The target is large ribosomal subunit protein eL22 from Schizosaccharomyces pombe.

Target sequence: MVKKNTKVSNKYIIDATAAVNDKIFDVAAFEKYLIDRIKVDGKTGNLGSSVVVSREGSSKIAVIAHIDFSGRYLKYLTKKFLKKHSLRDWLRVVSTKKGVYELRYYNVVVGNDEEEQ

Starting antibody Fv, numbered sequentially along each chain: VH: QVQLQESGPGLVKPSQTLSLTCSFSGFSVPPGLISFGWIRQPSGKGLEWLAHIQHNGDKYYNPSLKSRLTISKDTSKNQVSLKITSVTAADTAVYFCAHIGEMTGTFYYWGQGTLVTVSS VL: DIQMTQSTSSLSASVGDRVTITCRASQSIGKYLNWYQQKPGKAVKLLIYYTNNLESGVPSRFSGSGSGTDYTLTISSLQQEDFATYFCQQAYSLPLTFGQGTKLEIK

Structure prediction before any mutation:
């Protein structure tokens, strides 16, 4: 039997604390971007109750998916937002643990700034 | 600590070009990530946004001054500049430079301001 | 252009008073509303951004609220150093625009 929390409890966190504190990133703008750009059934503007985007404090975004929704997709959208704002040369999206992503500055130069699940 | 200091001519004659420079220091991030704006305040009046330059070089100007404004940033000199052409007495004001959060439209740190008087 | 109106240009108050300064936008601005403090001869200081976020180093007696077109700055217990001019500013759309200011004076 599939438990409801395995399907309904896909919670993702994007932690932008460093960039928000440095005044180069705004979680309200990012929240709106995610609400506008996340596709449900192939359509933007179709979140309903299936995907809930909210702020956690002043520097984090939570995405709660009640449908099949991958962390890879969220990471992709986050990178796209950074590119839109010309921040991709400065910030990378790092998985710190399952379902938690952090925006980090590139001052740590390693070959492991790739996408994570 | 963040510091911004405006420098200007003090007195400018009508029809001339007003040139302003802002020297900045003390930011915790590289100058290439920092966005700046210019705001002015005529004597006894409110604040008017003039222009800002985003970290990527994109520039935005107050349409009320039409094309009289030019903003630039020189990260190698830690400077931001504003030029205003064809000045009149209406351009007499205290001019401020400020760090703007480009996503928030918020002016986080301001200079002390420099008075510019347009007079014959 | 979005016009920002601070209907009170001057407000008299005493140390210890609770003071509220209002700001109205000509259209909804989605909580993109900032508050600044200006004292003569000093740099303008950000107090609050995005309606209710207190800037680092700003005393907790300052707070902001509002939505839509109507926004307020509150000083819960006025201190001697709070006598200044206060400006609101919308950050919803260009051109960025400021209110005309509310001067807070000693009664």
């Amino acid at each position: 039997m599939v438990k409801k929390n395995t399907k309904v409890s896909n919670k993702y966190i994007i932690d932008a604390t460093a960039a928000v504190n440095d005044k180069i990133f705004d979680v309200a703008a990012f929240e709106k971007y995610l609400i506008d750009r996340i596709k449900v059934d192939g359509k933007t503007g179709n979140l309903g109750s299936s995907v809930v985007v909210s702020r956690e404090g002043s520097s984090k975004i939570a995405v709660i998916a009640h449908i099949d929704f991958s962390g890879r997709y969220l990471k992709y959208l986050t990178k796209k937002f950074l590119k839109k704002h010309s921040l991709r040369d400065w910030l990378r999206v790092v998985s710190t643990k399952k379902g938690v992503y952090e925006l980090r500055y590139y001052n740590v130069v390693v070959g492991n700034d790739e996408e994570e699940q | 600590q963040v510091q911004l200091q405006e420098s200007g001519p003090g007195l400018v004659k009508p029809s001339q070009t007003l040139s302003l420079t802002c020297s900045f220091s003390g930011f915790s991030v590289p100058p290439g990530l920092i966005s700046f704006g210019w705001i002015r305040q005529p004597s006894g009046k409110g604040l008017e946004w003039l222009a800002h330059i985003q970290h990527n070089g994109d520039k935005y100007y107050n349409p009320s001054l039409k094309s009289r404004l030019t903003i630039s940033k020189d990260t190698s000199k830690n400077q931001v500049s504003l030029k205003i052409t064809s000045v009149t007495a209406a351009d007499t004001a205290v001019y401020f430079c400020a760090h703007i959060g480009e996503m928030t439209g918020t002016f986080y740190y301001w200079g002390q301001g420099t008075l510019v008087t347009v007079s014959s | 252009d979005i016009q920002m109106t601070q209907s009170t240009s001057s407000l008299s108050a005493s140390v210890g008073d609770r003071v509220t300064i209002t700001c109205r936008a000509s259209q909804s601005i989605g909580k993109y509303l900032n508050w600044y403090q200006q004292k003569p001869g000093k740099a303008v200081k950000l107090l609050i951004y995005y309606t209710n976020n207190l800037e680092s180093g700003v005393p907790s007696r300052f707070s902001g609220s509002g939505s839509g077109t109507d926004y307020t700055l509150t000083i819960s217990s006025l201190q001697q150093e709070d006598f200044a001019t206060y400006f609101c500013q919308q950050a919803y759309s260009l051109p960025l625009t400021f209110g005309q200011g509310t001067k807070l004076e000693i009664k």

The structures and binding effects described here, however plausible, are computed predictions rather than measurements.

The binder with heavy-chain Ser28Asn and Glu102His is predicted to roughly match the starting design. Glu102 only grazes target His85, whereas His102 packs against it and hydrogen-bonds to its side chain and backbone. Asn28, however, loses the hydrogen bond that serine makes to target Asp22, so gain and loss may cancel.

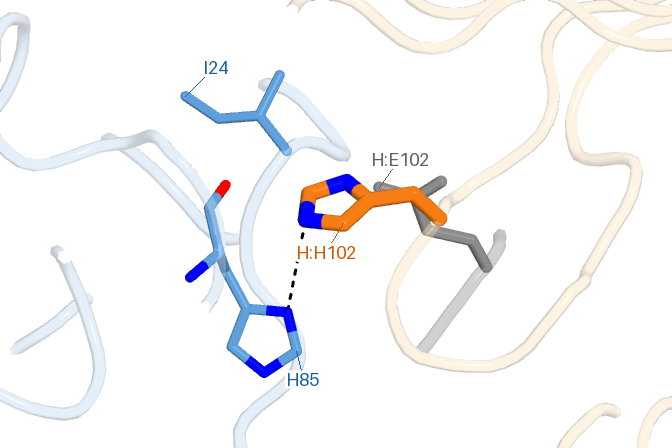
Heavy-chain Glu102His near target Ile24 and His85, with the old side chain gray, the new one orange and target residues blue. Dashes in these pictures mark polar contacts in a single prediction; the text goes by what most predictions agree on, which may be fewer bonds.

The mutant with heavy-chain Leu33Met and Thr104Arg, set against the starting design, is a far weaker predicted binder. Leu33 lies against target Ile24, Trp90 and Tyr105, and Thr104 against target Asp26. The longer replacements may fit poorly, but the mutant cannot be placed reliably on the target, and neither can be singled out.

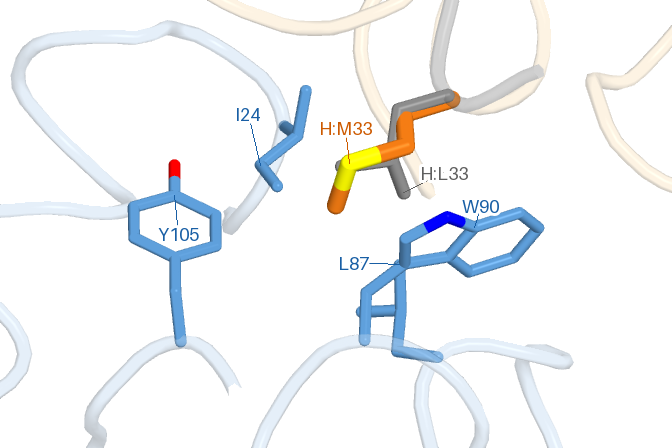
Heavy-chain Leu33Met near target Ile24, Leu87, Trp90 and Tyr105.

When introduced into the starting design, heavy-chain Gly32Ser and Gly101Leu improve predicted binding. Both glycines make only glancing contact. Ser32 now rests against target Trp90, and Leu101 reaches target Ile24, Phe25 and Asp26. Nearby, heavy-chain His99 and Glu102 gain hydrogen bonds to the target's Lys23 backbone and His85, respectively. The new side chains probably fill space that glycine leaves empty, and both are carried forward.

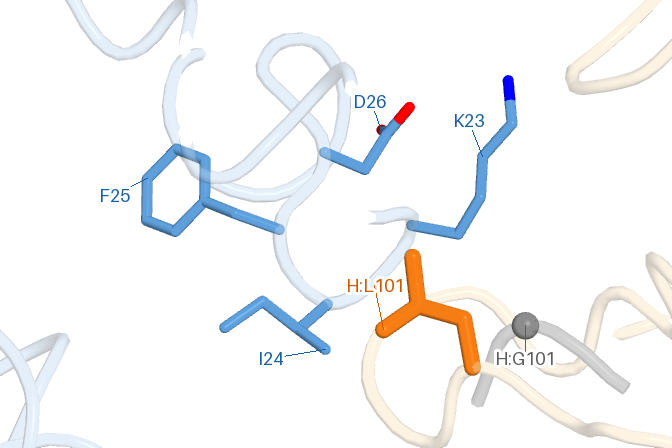
Heavy-chain Gly101Leu beside target Lys23, Ile24, Phe25 and Asp26.

Binding is next computed for heavy-chain His99Tyr with light-chain Asn53Gln, which together help slightly. Tyr99 preserves histidine's packing against target Lys23 and the hydrogen bond to its backbone. Gln53 keeps the hydrogen bond to target Arg55 and, being a methylene longer, also reaches target Ala28. Light-chain Tyr49 gains a hydrogen bond to target Asp26, although heavy-chain Leu101 loses target Phe25. Both mutations join the best design so far.

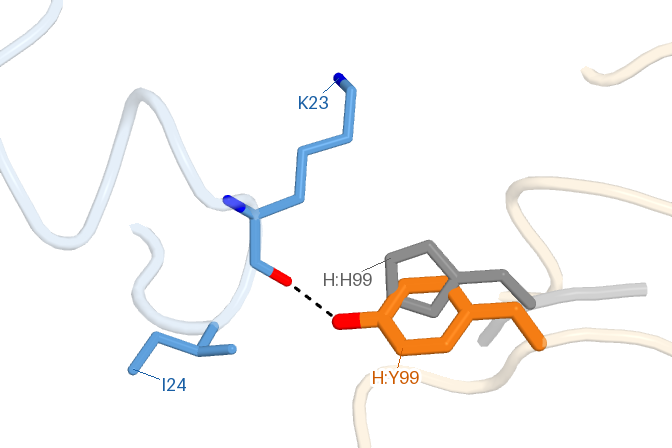
Heavy-chain His99Tyr beside target Lys23 and Ile24.

With heavy-chain Ser32Gly and Tyr99His and light-chain Gln53Asn, the mutant is expected to bind slightly more weakly than the best design so far. Gly32 gives up packing against target Trp90, and Asn53 loses target Ala28 and scarcely reaches Arg55, while His99 still holds target Lys23. These reversions leave only heavy-chain Gly101Leu, so the small loss suggests that the leucine supplies much of the earlier gain.

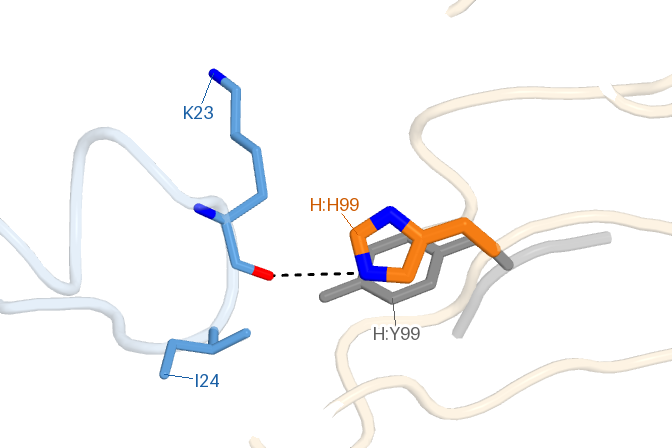
Heavy-chain Tyr99His beside target Lys23 and Ile24.

In the mutant with heavy-chain Ser28Tyr, Leu33Phe and Met103Leu, predicted recognition of the target is far poorer, and no dependable binding arrangement emerges. In the best design so far, Ser28 hydrogen-bonds to target Asp22, Leu33 touches target Ile24 and Trp90, and Met103 nestles among target Phe25, Asp26, Ala29, Phe81 and His85. The aromatic rings may crowd their sites, or branched leucine may fail to fit where flexible methionine does.

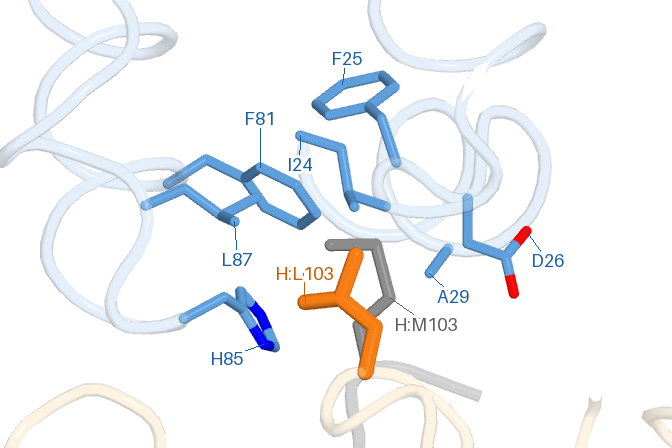
Heavy-chain Met103Leu among target Phe25, Asp26, Ala29, Phe81 and His85.

The binder with light-chain Lys31Tyr and Ala91Gly is predicted to perform about as well as the best design so far. Neither position touches the target consistently, before or after mutation. Contacts shift elsewhere with little net effect, and the pair is not kept.

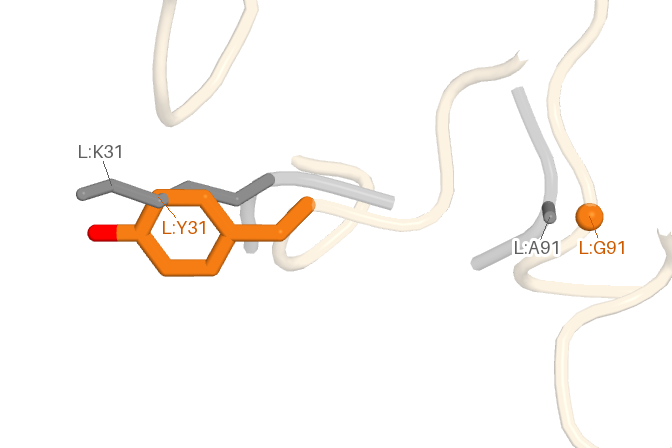
Light-chain Lys31Tyr and Ala91Gly, with no target residue close enough to draw.

The mutant with heavy-chain Pro31Ala and Gln54Leu and light-chain Lys31Tyr, set against the best design so far, is modelled as a roughly equivalent binder. These positions lie in the antigen-binding loops but make no lasting target contact with either side chain, which may explain their tolerance. None of the mutations is adopted here.

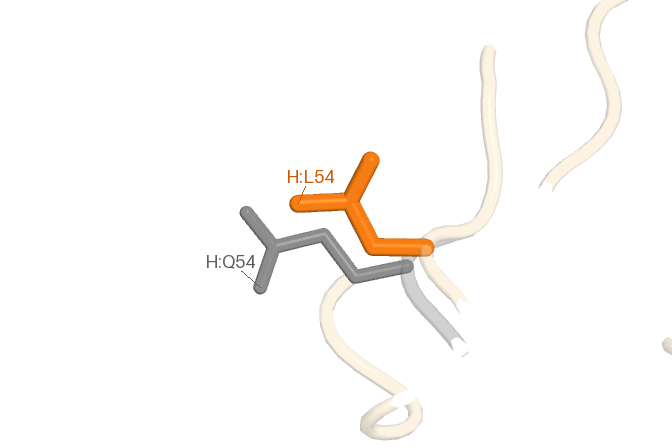
Heavy-chain Gln54Leu, with no target residue close enough to draw.

When introduced into the best design so far, heavy-chain Ser32Gly and Glu102Tyr and light-chain Gln53Asn impair predicted binding. Tyr102 trades glutamate's hydrogen bond to target His85 for packing against that residue and hydrogen bonds to the target backbone at His85 and Ser86. Meanwhile, Gly32 and Asn53 surrender packing against target Trp90 and Ala28, respectively. The tyrosine's new contacts apparently fail to compensate, and it may carry a cost of its own.

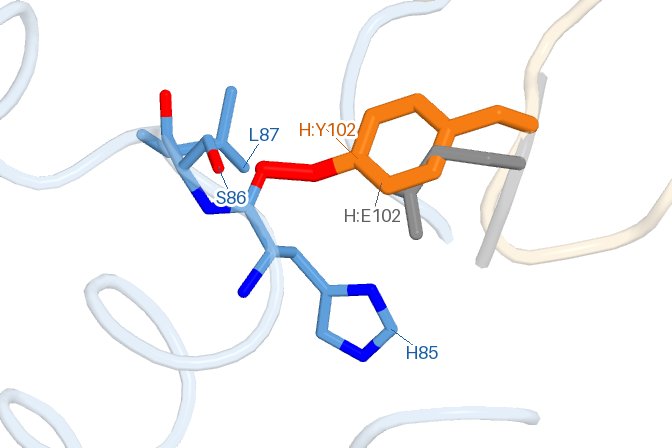
Heavy-chain Glu102Tyr near target His85, Ser86 and Leu87.

Binding is computed for heavy-chain Gln54Leu with light-chain Ala91Gly, which neither help nor hurt appreciably. Neither the old nor the new residues engage the target steadily, and the result agrees with the earlier mutants containing these mutations. The best design so far is unchanged.

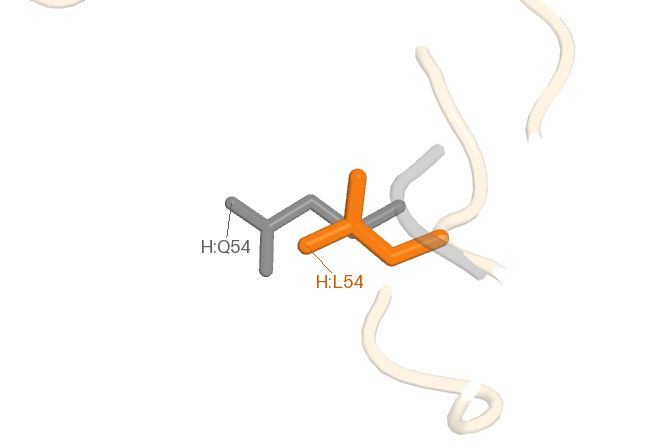
Heavy-chain Gln54Leu, with no target residue near enough to appear.

With heavy-chain Glu102Ser and light-chain Gln53Glu, the mutant is expected to bind more weakly than the best design so far. Glu53 still touches target Ala28 and turns the hydrogen bond with target Arg55 into a salt bridge, but the short Ser102 loses target His85. Elsewhere, heavy-chain Pro30 leaves target Trp90. A salt bridge must repay the cost of stripping water from its charges, and this one may yield too little to cover the losses.

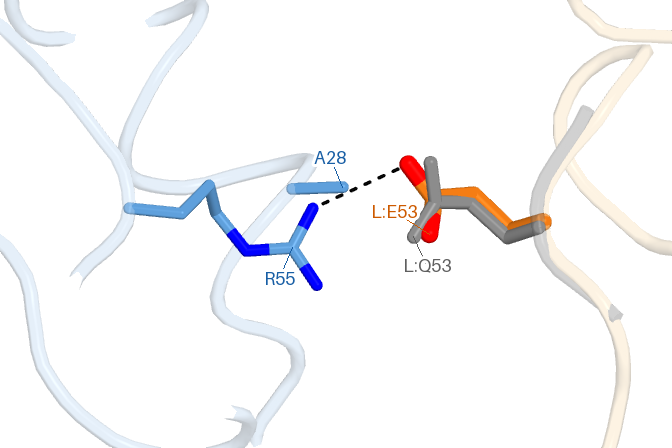
Light-chain Gln53Glu near target Ala28 and Arg55.

In the mutant with heavy-chain Phe27Lys, Pro30Ile and Met103Thr, predicted recognition is far poorer than in the best design so far, and the complex is too uncertain to reveal new contacts. Phe27 has no steady target partner but may support its loop, while Pro30 rests against target Trp90 and Val110. Threonine is probably too short and polar to replace Met103 against target Phe25 and Phe81, though any of the mutations could be responsible.

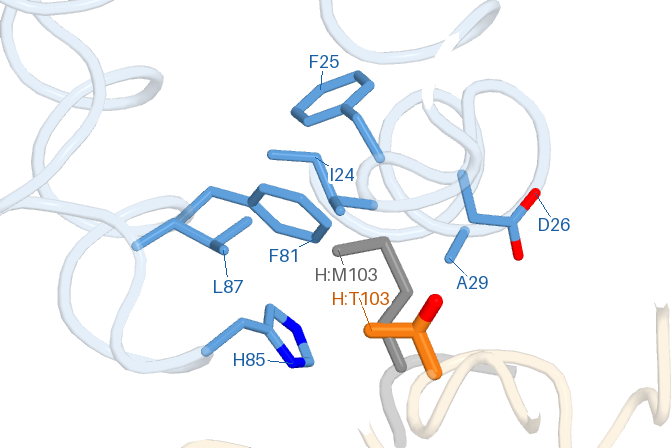
Heavy-chain Met103Thr among target Phe25, Asp26, Ala29, Phe81 and His85.

The binder with heavy-chain Phe36Met and light-chain Lys31Tyr and Glu55Lys is predicted to slightly outbind the best design so far. None of the new side chains makes steady target contact, and the salt bridge from Glu55 to target Lys23 disappears. Heavy-chain His55 gains packing against target Leu87, but other contacts are lost, so the contacts do not explain the improvement. All three mutations are carried forward.

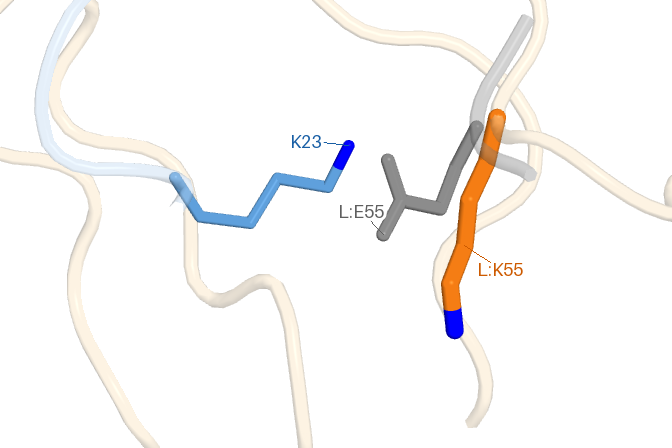
Light-chain Glu55Lys near target Lys23.

The mutant with heavy-chain Val29Trp, Ser32Ile and Asn56Leu, set against this updated design, is a far weaker predicted binder, with no well-defined placement on the target. Before mutation, Val29 touches target Asp22, Ser32 touches target Trp90, and Asn56 hydrogen-bonds to target Ser86. Tryptophan and isoleucine may add too much bulk, and a leucine side chain cannot supply the hydrogen bond.

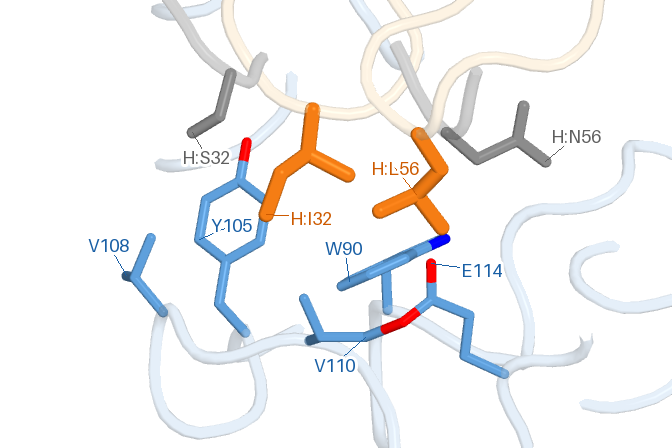
Heavy-chain Ser32Ile and Asn56Leu, with the old binder laid onto the new pose, shown with target Trp90, Tyr105, Val108, Val110 and Glu114.

The best design overall carries heavy-chain Gly32Ser, Phe36Met, His99Tyr and Gly101Leu with light-chain Lys31Tyr, Asn53Gln and Glu55Lys. It is predicted to bind far better than the starting design, through a confidently modelled interface.

Final sequence: VH: QVQLQESGPGLVKPSQTLSLTCSFSGFSVPPSLISMGWIRQPSGKGLEWLAHIQHNGDKYYNPSLKSRLTISKDTSKNQVSLKITSVTAADTAVYFCAYILEMTGTFYYWGQGTLVTVSS VL: DIQMTQSTSSLSASVGDRVTITCRASQSIGYYLNWYQQKPGKAVKLLIYYTNQLKSGVPSRFSGSGSGTDYTLTISSLQQEDFATYFCQQAYSLPLTFGQGTKLEIK

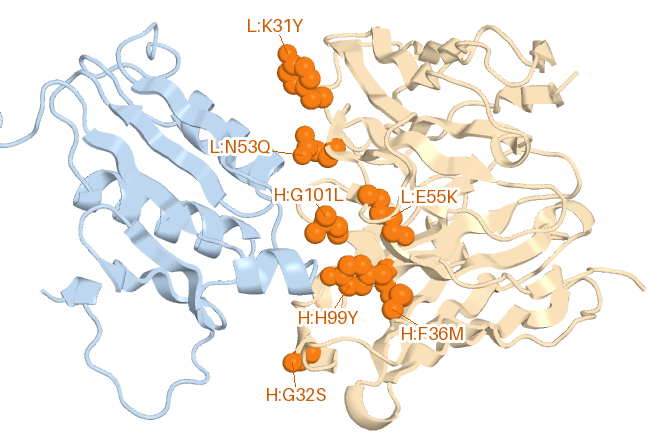
The final complex, with the target pale blue, the binder pale orange and side chains that differ from the start as orange spheres.

Against this target, the predictions favor an interface carried mainly by the heavy chain. Its third binding loop supplies hydrophobic Leu101 against target Ile24, the best-supported single gain, and flexible Met103 against target Phe25, Asp26, Phe81 and His85. Heavy-chain Thr104 also meets target Asp26, and aromatic residues at heavy-chain 99, 108 and 109 pack around target Lys23. In the first heavy-chain loop, Pro30, a small Ser32 and aliphatic Leu33 cover target Trp90, while Val29 meets target Asp22. Uncharged hydrogen-bonding residues complete the site: heavy-chain Ser28 for target Asp22, heavy-chain His55 and Asn56 for target Ser86, and light-chain Gln53 for target Arg55.

The predictions disfavor mutants that add bulk to the contacting residues of the first heavy-chain loop or replace heavy-chain Leu33, Asn56, Met103 or Thr104, although these warnings all come from combined mutations. Positions away from the target are generally more forgiving. Charge pairing alone is a poor guide, since predicted binding falls in a mutant that gains a salt bridge to target Arg55 and rises slightly in one that loses the bridge to target Lys23.